User: How can a small helical protein cover a surface where exposed aromatic and aliphatic side chains lie among charged and polar groups, without stranding those groups away from water? The site is on a methyltransferase type 11 domain-containing protein from Rhabditina.

Target sequence: MESNSQYARMDYWDERFKTEKNFEWLSGLDAFQHLVTPLISKDSSIAHIGCGSSQVSMQLWDLGYTNITNIDYSQVLIDNGRLEYPYMKWVADDITTLNNCESSSFDVVFEKATIEAILVNEKSAWEPSDSALQNLENIFSSICRVLKPDGMFISVSFTQPHFRVPALLRERNWSIEVFEFRETFHYYVYVCRKGNSSNSELAQRYSSIAKSWLRPL

Starting minibinder, 67 residues: MSKEELIRLGLKRAIEAAIEEGIEDEEEFEEFVTYVVQWYAFAWDKRGGKGDPEELLERYVNMFKNR

Here is the predicted structure of the unmutated complex.
């Protein structure tokens, strides 16, 4: 077959990746802030879990979000953050427990690419080991614990909805909204709220595709 | 290995794999290429840029071949 699909041509991709000069994952806040900042009041208590060296917290600060707690496992990273950005809160913690964080203390828990970082060593991200599934459940459980009853979990991800939504709904009934943004890659914003909601359409859509993620009935 | 070299290696192999799989739908072709390269490059970066990028690349090519 003589398909002249532009996606089979390297010159299409050379042009598309022309602007990828830095090794940035899921872009900076500019790329997705129109999806996120309308959801978050300026006085919200925000936990940025798995913050790493991400600039998102500083970008939110510059926009007027001044109640930010940056959380990462690396004590070195947290110490450096305290020195360079002392006006934000910096907590060394394990996101599978969040033991250094009080229950029901945050309006928003935000993460970007931290879930993918947990899955990167799995043999298959689509069929994770029991250990990886337990780690994810521990993370979601700890997030639910530290969120206020009306709080929300915001996840910026490159994992497609047919894999991520089943993982989010495996053990709990989040109210989930899915947004997309496109740069060089395809990205998603998952907005999850605590509470019993009617997610049956989402669950039905993805249940047959990602069986290993879904809890048996 | 530079980011440009990493991405170009991934693109060449992912395009080749999409063709081998006979992906005809334009949107599906584009998604296959982007997801293979994205996961592979992310995984390589999270390993500290160590190891064999071609071995990692084949892992993600195989992962997406049946999806």
């Amino acid at each position: 077959m003589e398909s002249n699909s532009q996606y089979a041509r390297m010159d299409y991709w050379d042009e598309r990746f022309k602007t990828e000069k830095n090794f940035e994952w899921l872009s900076g806040l500019d790329a997705f802030q129109h999806l996120v900042t309308p959801l978050i009041s300026k006085d919200s208590s925000i936990a940025h879990i798995g913050c790493g060296s991400s600039q998102v917290s500083m970008q939110l600060w510059d926009l007027g979000y001044t109640n930010i707690t940056n959380i990462d496992y690396s004590q070195v990273l947290i110490d450096n953050g305290r020195l360079e950005y002392p006006y934000m809160k910096w907590v060394a913690d394990d996101i599978t427990t969040l033991n250094n964080c009080e229950s029901s203390s945050f309006d928003v828990v935000f993460e970007k690419a931290t879930i993918e970082a947990i899955l990167v060593n799995e043999k298959s991200a689509w069929e994770p080991s029991d250990s990886a599934l337990q780690n994810l459940e521990n993370i979601f459980s700890s997030i639910c614990r530290v969120l206020k009853p009306d709080g929300m979990f915001i996840s910026v991800s490159f994992t497609q909805p047919h894999f991520r939504v089943p993982a989010l709904l495996r053990e709990r009934n989040w109210s989930i909204e899915v947004f997309e943004f496109r740069e060089t890659f395809h990205y998603y914003v998952y907005v999850c709220r605590k509470g019993n909601s009617s997610n049956s359409e989402l669950a039905q859509r993805y249940s047959s595709i990602a069986k290993s993620w879904l809890r048996p009935l | 290995m530079s980011k440009e070299e990493l991405i170009r290696l991934g693109l060449k192999r992912a395009i080749e794999a999409a063709i081998e799989e006979g992906i005809e739908d334009e949107e599906e072709f584009e998604e296959f290429v982007t997801y293979v390269v994205q996961w592979y490059a992310f995984a390589w970066d999270k390993r500290g840029g160590k190891g064999d990028p071609e071995e990692l690349l084949e892992r993600y090519v195989n992962m997406f071949k049946n999806r």

Expert: It has to match nonpolar shapes and offer hydrogen bonds to the polar groups it buries. All structures and binding effects here are computed predictions, not measurements. The binder's first helix lies against target Met10, Trp13 and Phe17, its second runs from target Tyr7 past Phe185 to Val120, and its third meets the target loop around Ser124. Each candidate is compared with the baseline, the best design so far.

User: Tag the Tyr35Glu candidate as better, worse or a tie.

Expert: A predicted tie. On the binder's second helix, Tyr35 rests against target Gln160 and His186 and hydrogen-bonds to Tyr188. Glutamate keeps only target Gln160, now with a hydrogen bond, and binder Glu31 bonds to that residue too. The new polar contacts may offset the lost ring. The baseline stays.

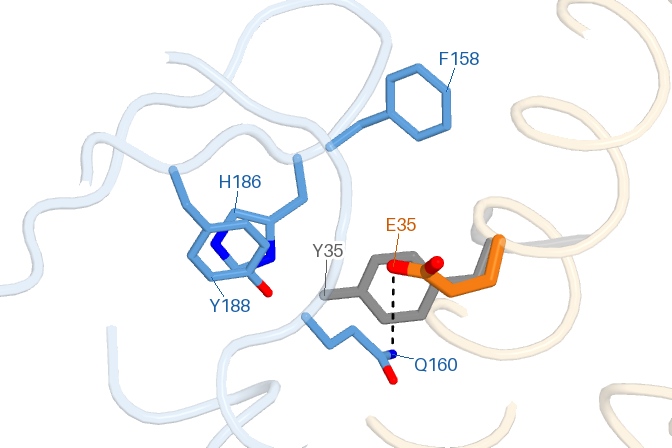
Tyr35Glu near target Phe158, Gln160, His186 and Tyr188, with the old side chain gray, the new one orange and target residues blue. Only one of the repeated predictions is pictured each time, with dashes for its possible hydrogen bonds; the description keeps to bonds found in a majority of the models.

User: Is the interaction likely to be reinforced by Ala41Phe?

Expert: No, it is predicted to stay as it is. Binder Ala41, on the second helix, touches target Trp25, and phenylalanine reaches Phe23 as well. Elsewhere, binder Ile19 and Gln38 gain contacts while Thr34 loses target Trp13. The added aromatic surface brings no evident net benefit, so alanine remains.

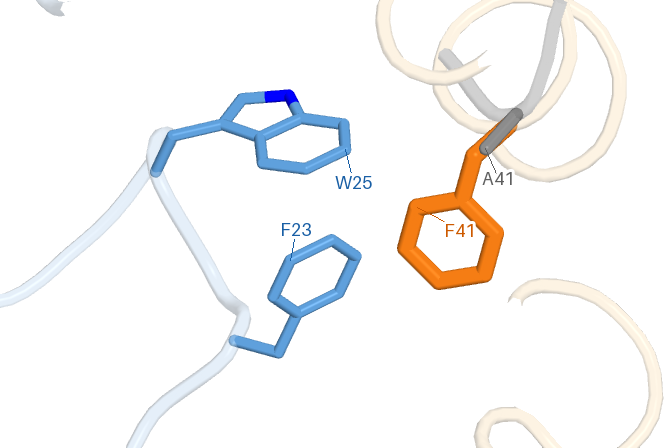
Ala41Phe beside target Phe23 and Trp25.

User: How does Phe42Ile affect the thermodynamic favorability of binding?

Expert: It goes down sharply in the prediction. Binder Phe42 projects from the second helix among target Trp25, Ala113, Glu116, Ala117, Val120 and Phe158. With isoleucine, no reliable bound arrangement emerges, so its contacts are unknown. A shorter, branched side chain plausibly fails to fill the space the flat ring occupies.

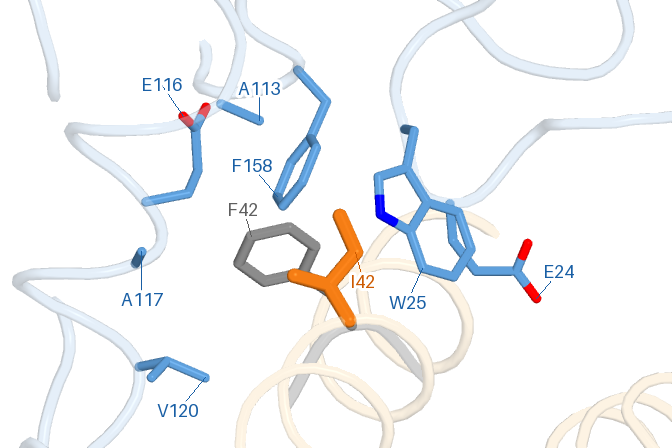
Phe42Ile among target Trp25, Ala113, Glu116, Ala117, Val120 and Phe158.

User: Quick question: does Glu24Val make the binder bind better?

Expert: No, predicted binding stays about the same. Glu24 sits in a binder loop with no lasting target contact. Valine's backbone hydrogen-bonds to target Tyr7, and binder Glu30 gains a bond to target Tyr12, but binder Glu26, Glu30 and Arg59 give up other contacts. It looks like an even exchange, and the mutation is not kept.

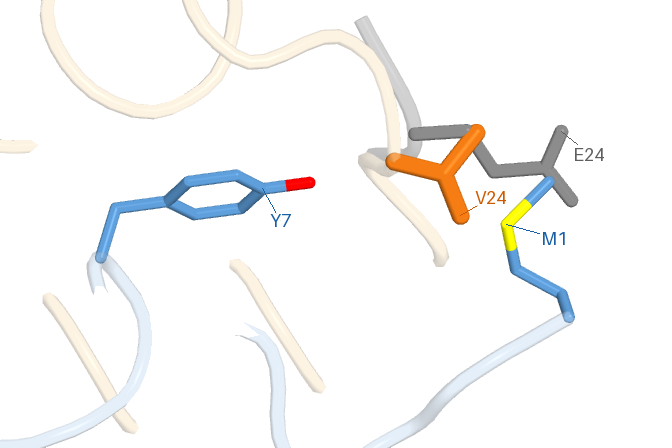
Glu24Val near target Met1 and Tyr7, with the old binder laid onto the new pose.

User: Is the Phe29Met candidate a stronger or weaker binder than the baseline?

Expert: Neither, it is modelled as about on par. Either side chain at this second-helix position lies against target Tyr7 and Ala8, suggesting that a flexible nonpolar chain can stand in for the ring. Binder Glu30 loses target Trp13 and binder Ala41 loses target Trp25, at no clear cost. Phenylalanine stays.

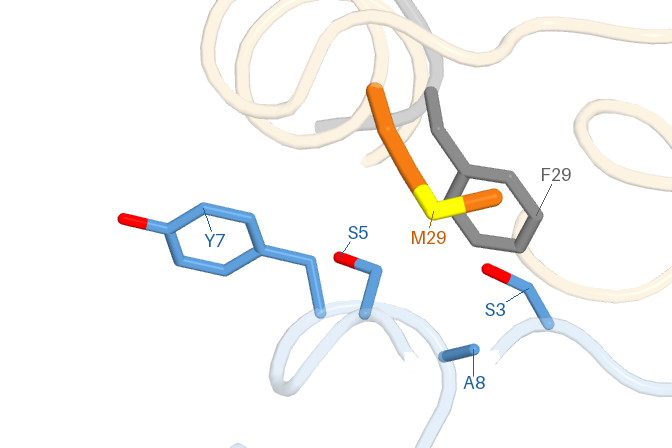
Phe29Met beside target Ser3, Ser5, Tyr7 and Ala8.

User: Does the Phe42Leu candidate lose affinity for the target?

Expert: Yes, it is predicted to lose affinity. Phenylalanine's packing between target Trp25, Val120 and Phe158 gives way to a complex too uncertain to describe. Leucine is also hydrophobic, so the inference, as with isoleucine, is that this pocket needs the ring's size and shape as well as its nonpolar character.

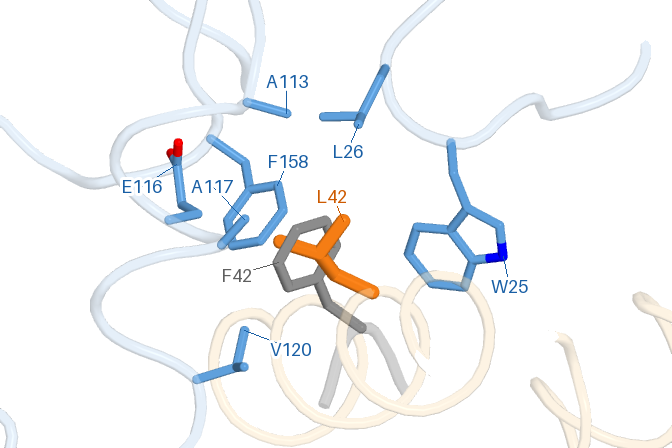
Phe42Leu among target Trp25, Ala113, Glu116, Ala117, Val120 and Phe158.

User: Better, worse or a tie for Ala41Trp?

Expert: A tie, as computed. Tryptophan keeps alanine's contact with target Trp25 and adds Phe185. Binder position 41 thus seems to have room for either large ring tested without rewarding it, and the baseline is unchanged.

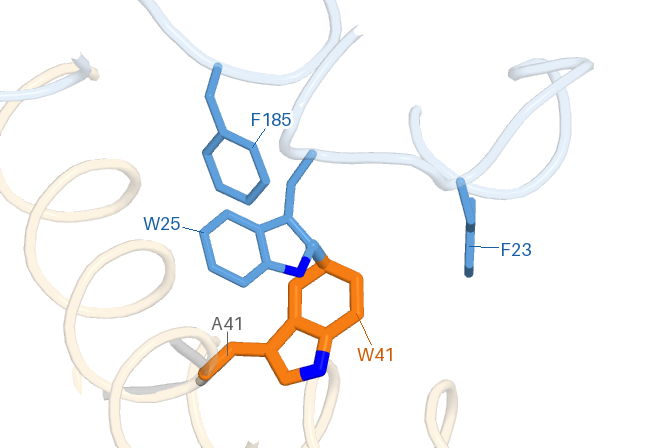
Ala41Trp near target Phe23, Trp25 and Phe185.

User: Is Val37Lys likely to reinforce the interaction?

Expert: No, it is predicted to undermine it severely. Binder Val37, midway along the second helix, sits against target Phe185. The lysine candidate cannot be placed on the target with confidence. One likely reason is that a long, charged side chain pays heavily for leaving water to sit by an aromatic surface.

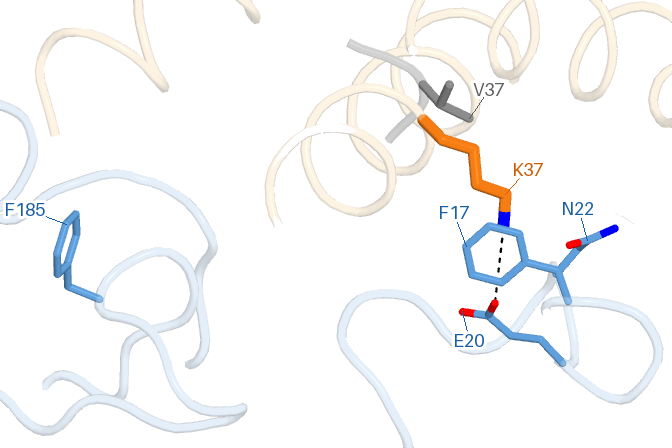
Val37Lys near target Phe17, Glu20, Asn22 and Phe185.

User: What does Tyr35Gln do to the favorability of binding?

Expert: Predicted favorability goes up, and this candidate becomes the baseline. Glutamine gives up tyrosine's contacts with target His186 and Tyr188, stays against Gln160 and hydrogen-bonds to the backbone of Phe158. Binder Glu31 now bonds to target Gln160, His186 and Tyr188. Since the similarly sized glutamate only ties, removing the ring seems insufficient. The neutral amide, which can donate a hydrogen bond and adds no charge beside binder Glu31, may make the difference.

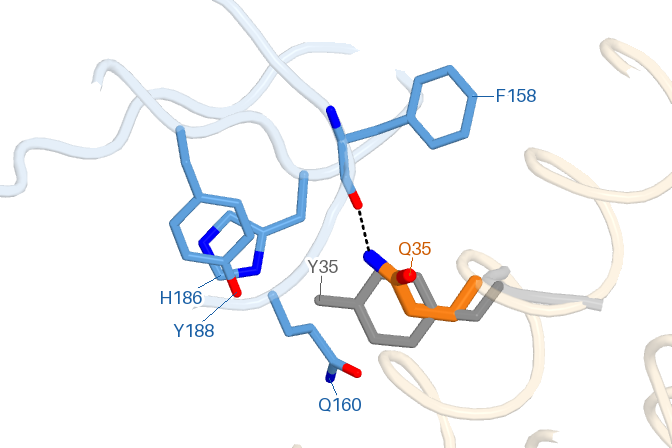
Tyr35Gln near target Phe158, Gln160, His186 and Tyr188.

User: Does Gln38Tyr make it bind the target better?

Expert: No, it is expected to bind worse. In the new baseline, Gln38 on the binder's second helix lies against target Phe158, Phe185 and Tyr187, hydrogen-bonding to the last. Tyrosine keeps that packing and adds target Trp25, but bonds to the Leu26 backbone instead. Binder Trp39 also loses target Val120, and binder Ile7 loses target Phe23. The lost bond and disturbed packing may outweigh the additions.

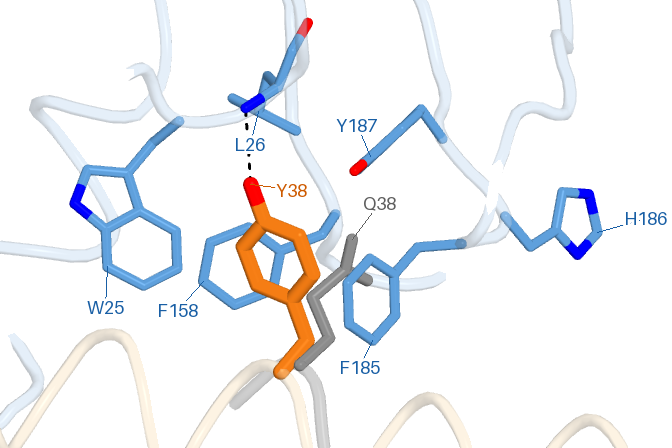
Gln38Tyr among target Trp25, Leu26, Phe158, Phe185 and Tyr187.

User: Is the Ile7Met candidate stronger or weaker than the baseline?

Expert: Neither, the prediction puts them about level. Ile7, on the binder's first helix, touches target Phe17 and Phe23, whereas methionine touches Phe17 and Phe185. Trading one aromatic neighbor for another appears neutral, and isoleucine stays.

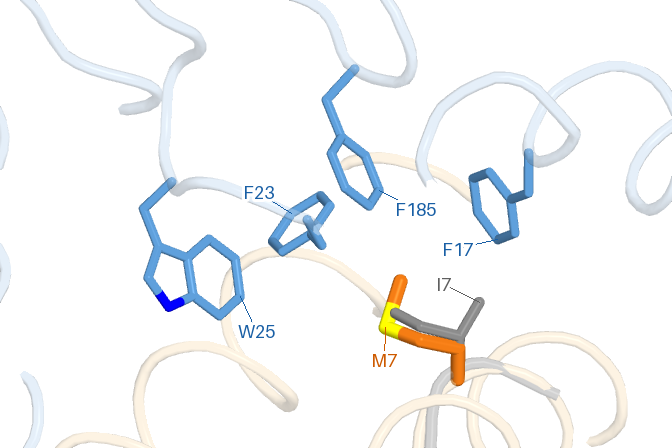
Ile7Met near target Phe17, Phe23, Trp25 and Phe185.

User: Does Leu11Gly cost any affinity?

Expert: No, computed affinity is preserved. Binder Leu11, on the first helix, nestles against target Met10, Trp13 and Phe17, while glycine only grazes Met10 and Phe17. Binder Val37 picks up target Phe17 and binder Glu30 packs against target Arg16, which might compensate. Glycine also tends to destabilize helices, so the contacts do not fully explain the tie. Leucine is retained.

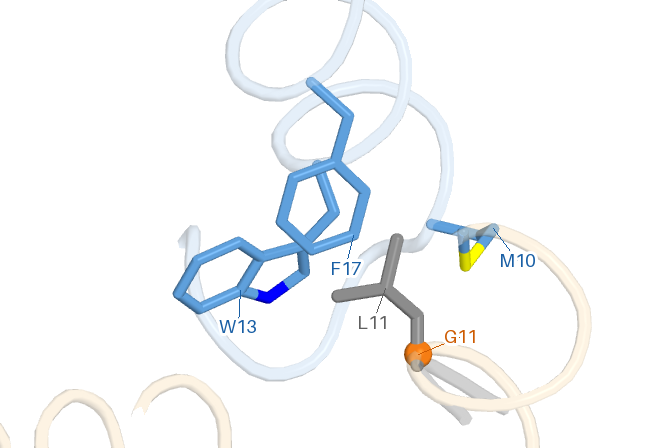
Leu11Gly beside target Met10, Trp13 and Phe17.

User: How would you tag Lys3Trp: better, worse or tie?

Expert: Tie is the prediction. Near the start of the binder's first helix, lysine touches target Phe23, and tryptophan extends to Trp25 too. However, binder Ile7 loses target Phe23 and binder Trp39 loses target Ala125 and Trp126, perhaps cancelling the gain. The baseline holds.

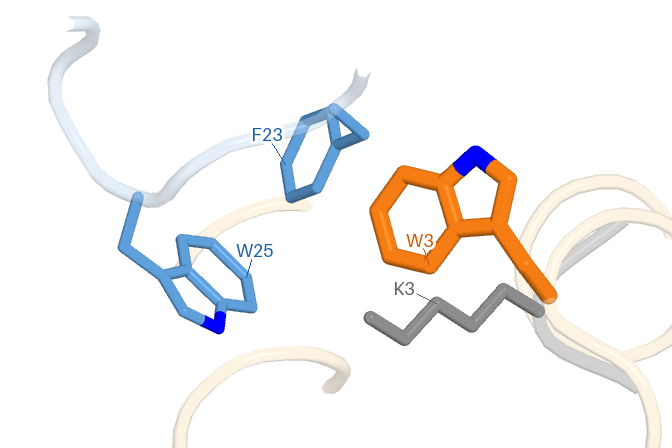
Lys3Trp beside target Phe23 and Trp25.

User: Would Phe42Trp be likely to reinforce the interaction?

Expert: No, the modelled interaction is undermined. Tryptophan retains target Glu116, Ala117, Val120 and Phe158 but trades Ala113 for Trp25. Binder Thr34 loses target Phe185, and binder Trp39 loses target Val120 and Ala125. The larger ring may seat less well and shift the helix. With the smaller replacements also faring worse, this suggests a pocket closely matched to phenylalanine.

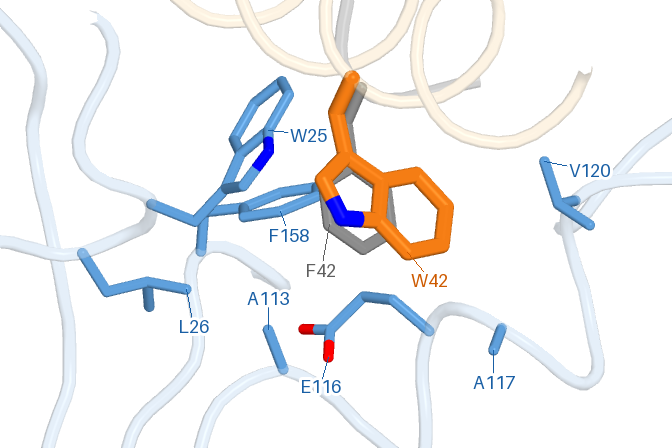
Phe42Trp among target Trp25, Ala113, Glu116, Ala117, Val120 and Phe158.

User: How is the favorability of binding affected by Glu26Ala?

Expert: It is essentially unaffected in the prediction. Binder Glu26, early in the second helix, leans on target Tyr7, and alanine does likewise. The carboxylate apparently contributes little, and the mutation is not carried forward.

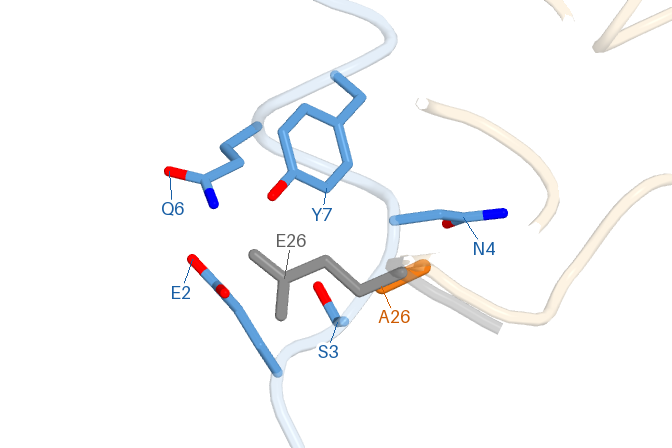
Glu26Ala near target Glu2, Ser3, Asn4, Gln6 and Tyr7.

User: Does Tyr60Ile make the binder bind better?

Expert: Yes, predicted binding goes up by a large margin, making this the baseline. On the binder's third helix, tyrosine and isoleucine alike only brush target Val120, so direct contacts do not explain the gain. Elsewhere, binder Glu30 and Thr34 settle against target His186, with Glu30 hydrogen-bonding to it. Binder Glu31 loses its bonds to target His186 and Tyr188, and binder Trp39 loses target Ala125. Isoleucine may alter how the binder's helices fit together, though that is conjecture.

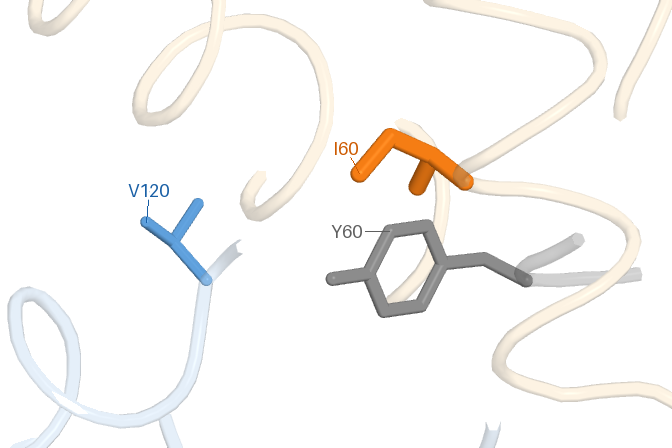
Tyr60Ile near target Val120.

User: Is the Lys3Asn candidate a stronger or weaker binder than that baseline?

Expert: Neither, it is predicted to be about on par. Binder Lys3 now touches target Phe23 and Trp25, and the shorter asparagine keeps only Phe23. Binder Glu31 gains a salt bridge to target Arg182, and binder Arg59 a hydrogen bond to target Asn121. As with tryptophan, the position seems tolerant, and lysine stays.

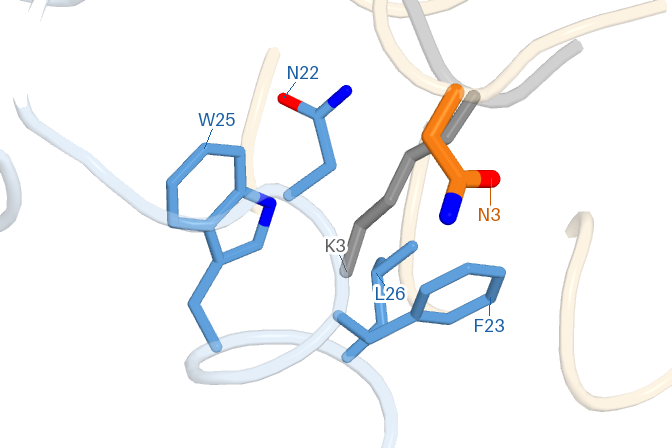
Lys3Asn near target Asn22, Phe23, Trp25 and Leu26.

User: Which design is best overall?

Expert: The one carrying Tyr35Gln and Tyr60Ile, which is predicted to bind far better than the start.

Its sequence: MSKEELIRLGLKRAIEAAIEEGIEDEEEFEEFVTQVVQWYAFAWDKRGGKGDPEELLERIVNMFKNR

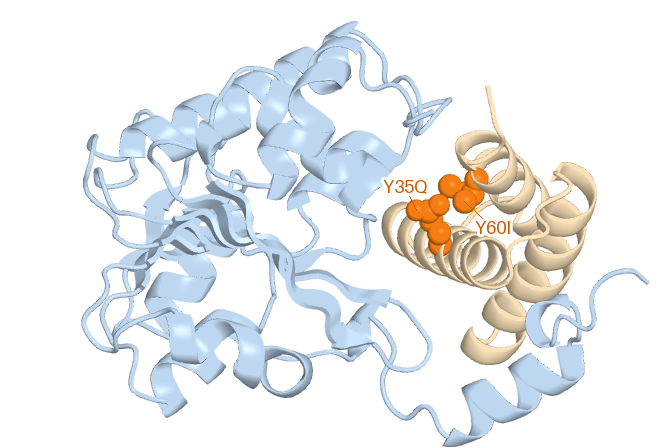
The whole final complex, with the target pale blue, the binder pale orange and the Tyr35Gln and Tyr60Ile side chains as orange spheres.

User: What does this target want from a binder?

Expert: The predictions favor an interface carried by the second helix. Binder Phe42 fits the pocket around target Ala113, Val120 and Phe158, a compact nonpolar Val37 meets target Phe185, and the Gln38 amide bonds to target Tyr187. They also favor glutamine at binder position 35, which ends up against target Gln160 and Phe163, and isoleucine over tyrosine at 60, probably for indirect reasons.

Binder Trp39 covers target Leu119 and Val120, while binder Arg8 and Glu30 form salt bridges with target Asp14 and Arg16 respectively, though no mutation tests these. Binder positions 3, 7, 11, 24, 26, 29 and 41 accept the replacements tried without clear gain. The predictions argue against adding aromatic bulk merely to touch more surface, and in particular against lysine at 37, tyrosine at 38, and isoleucine, leucine or tryptophan at 42.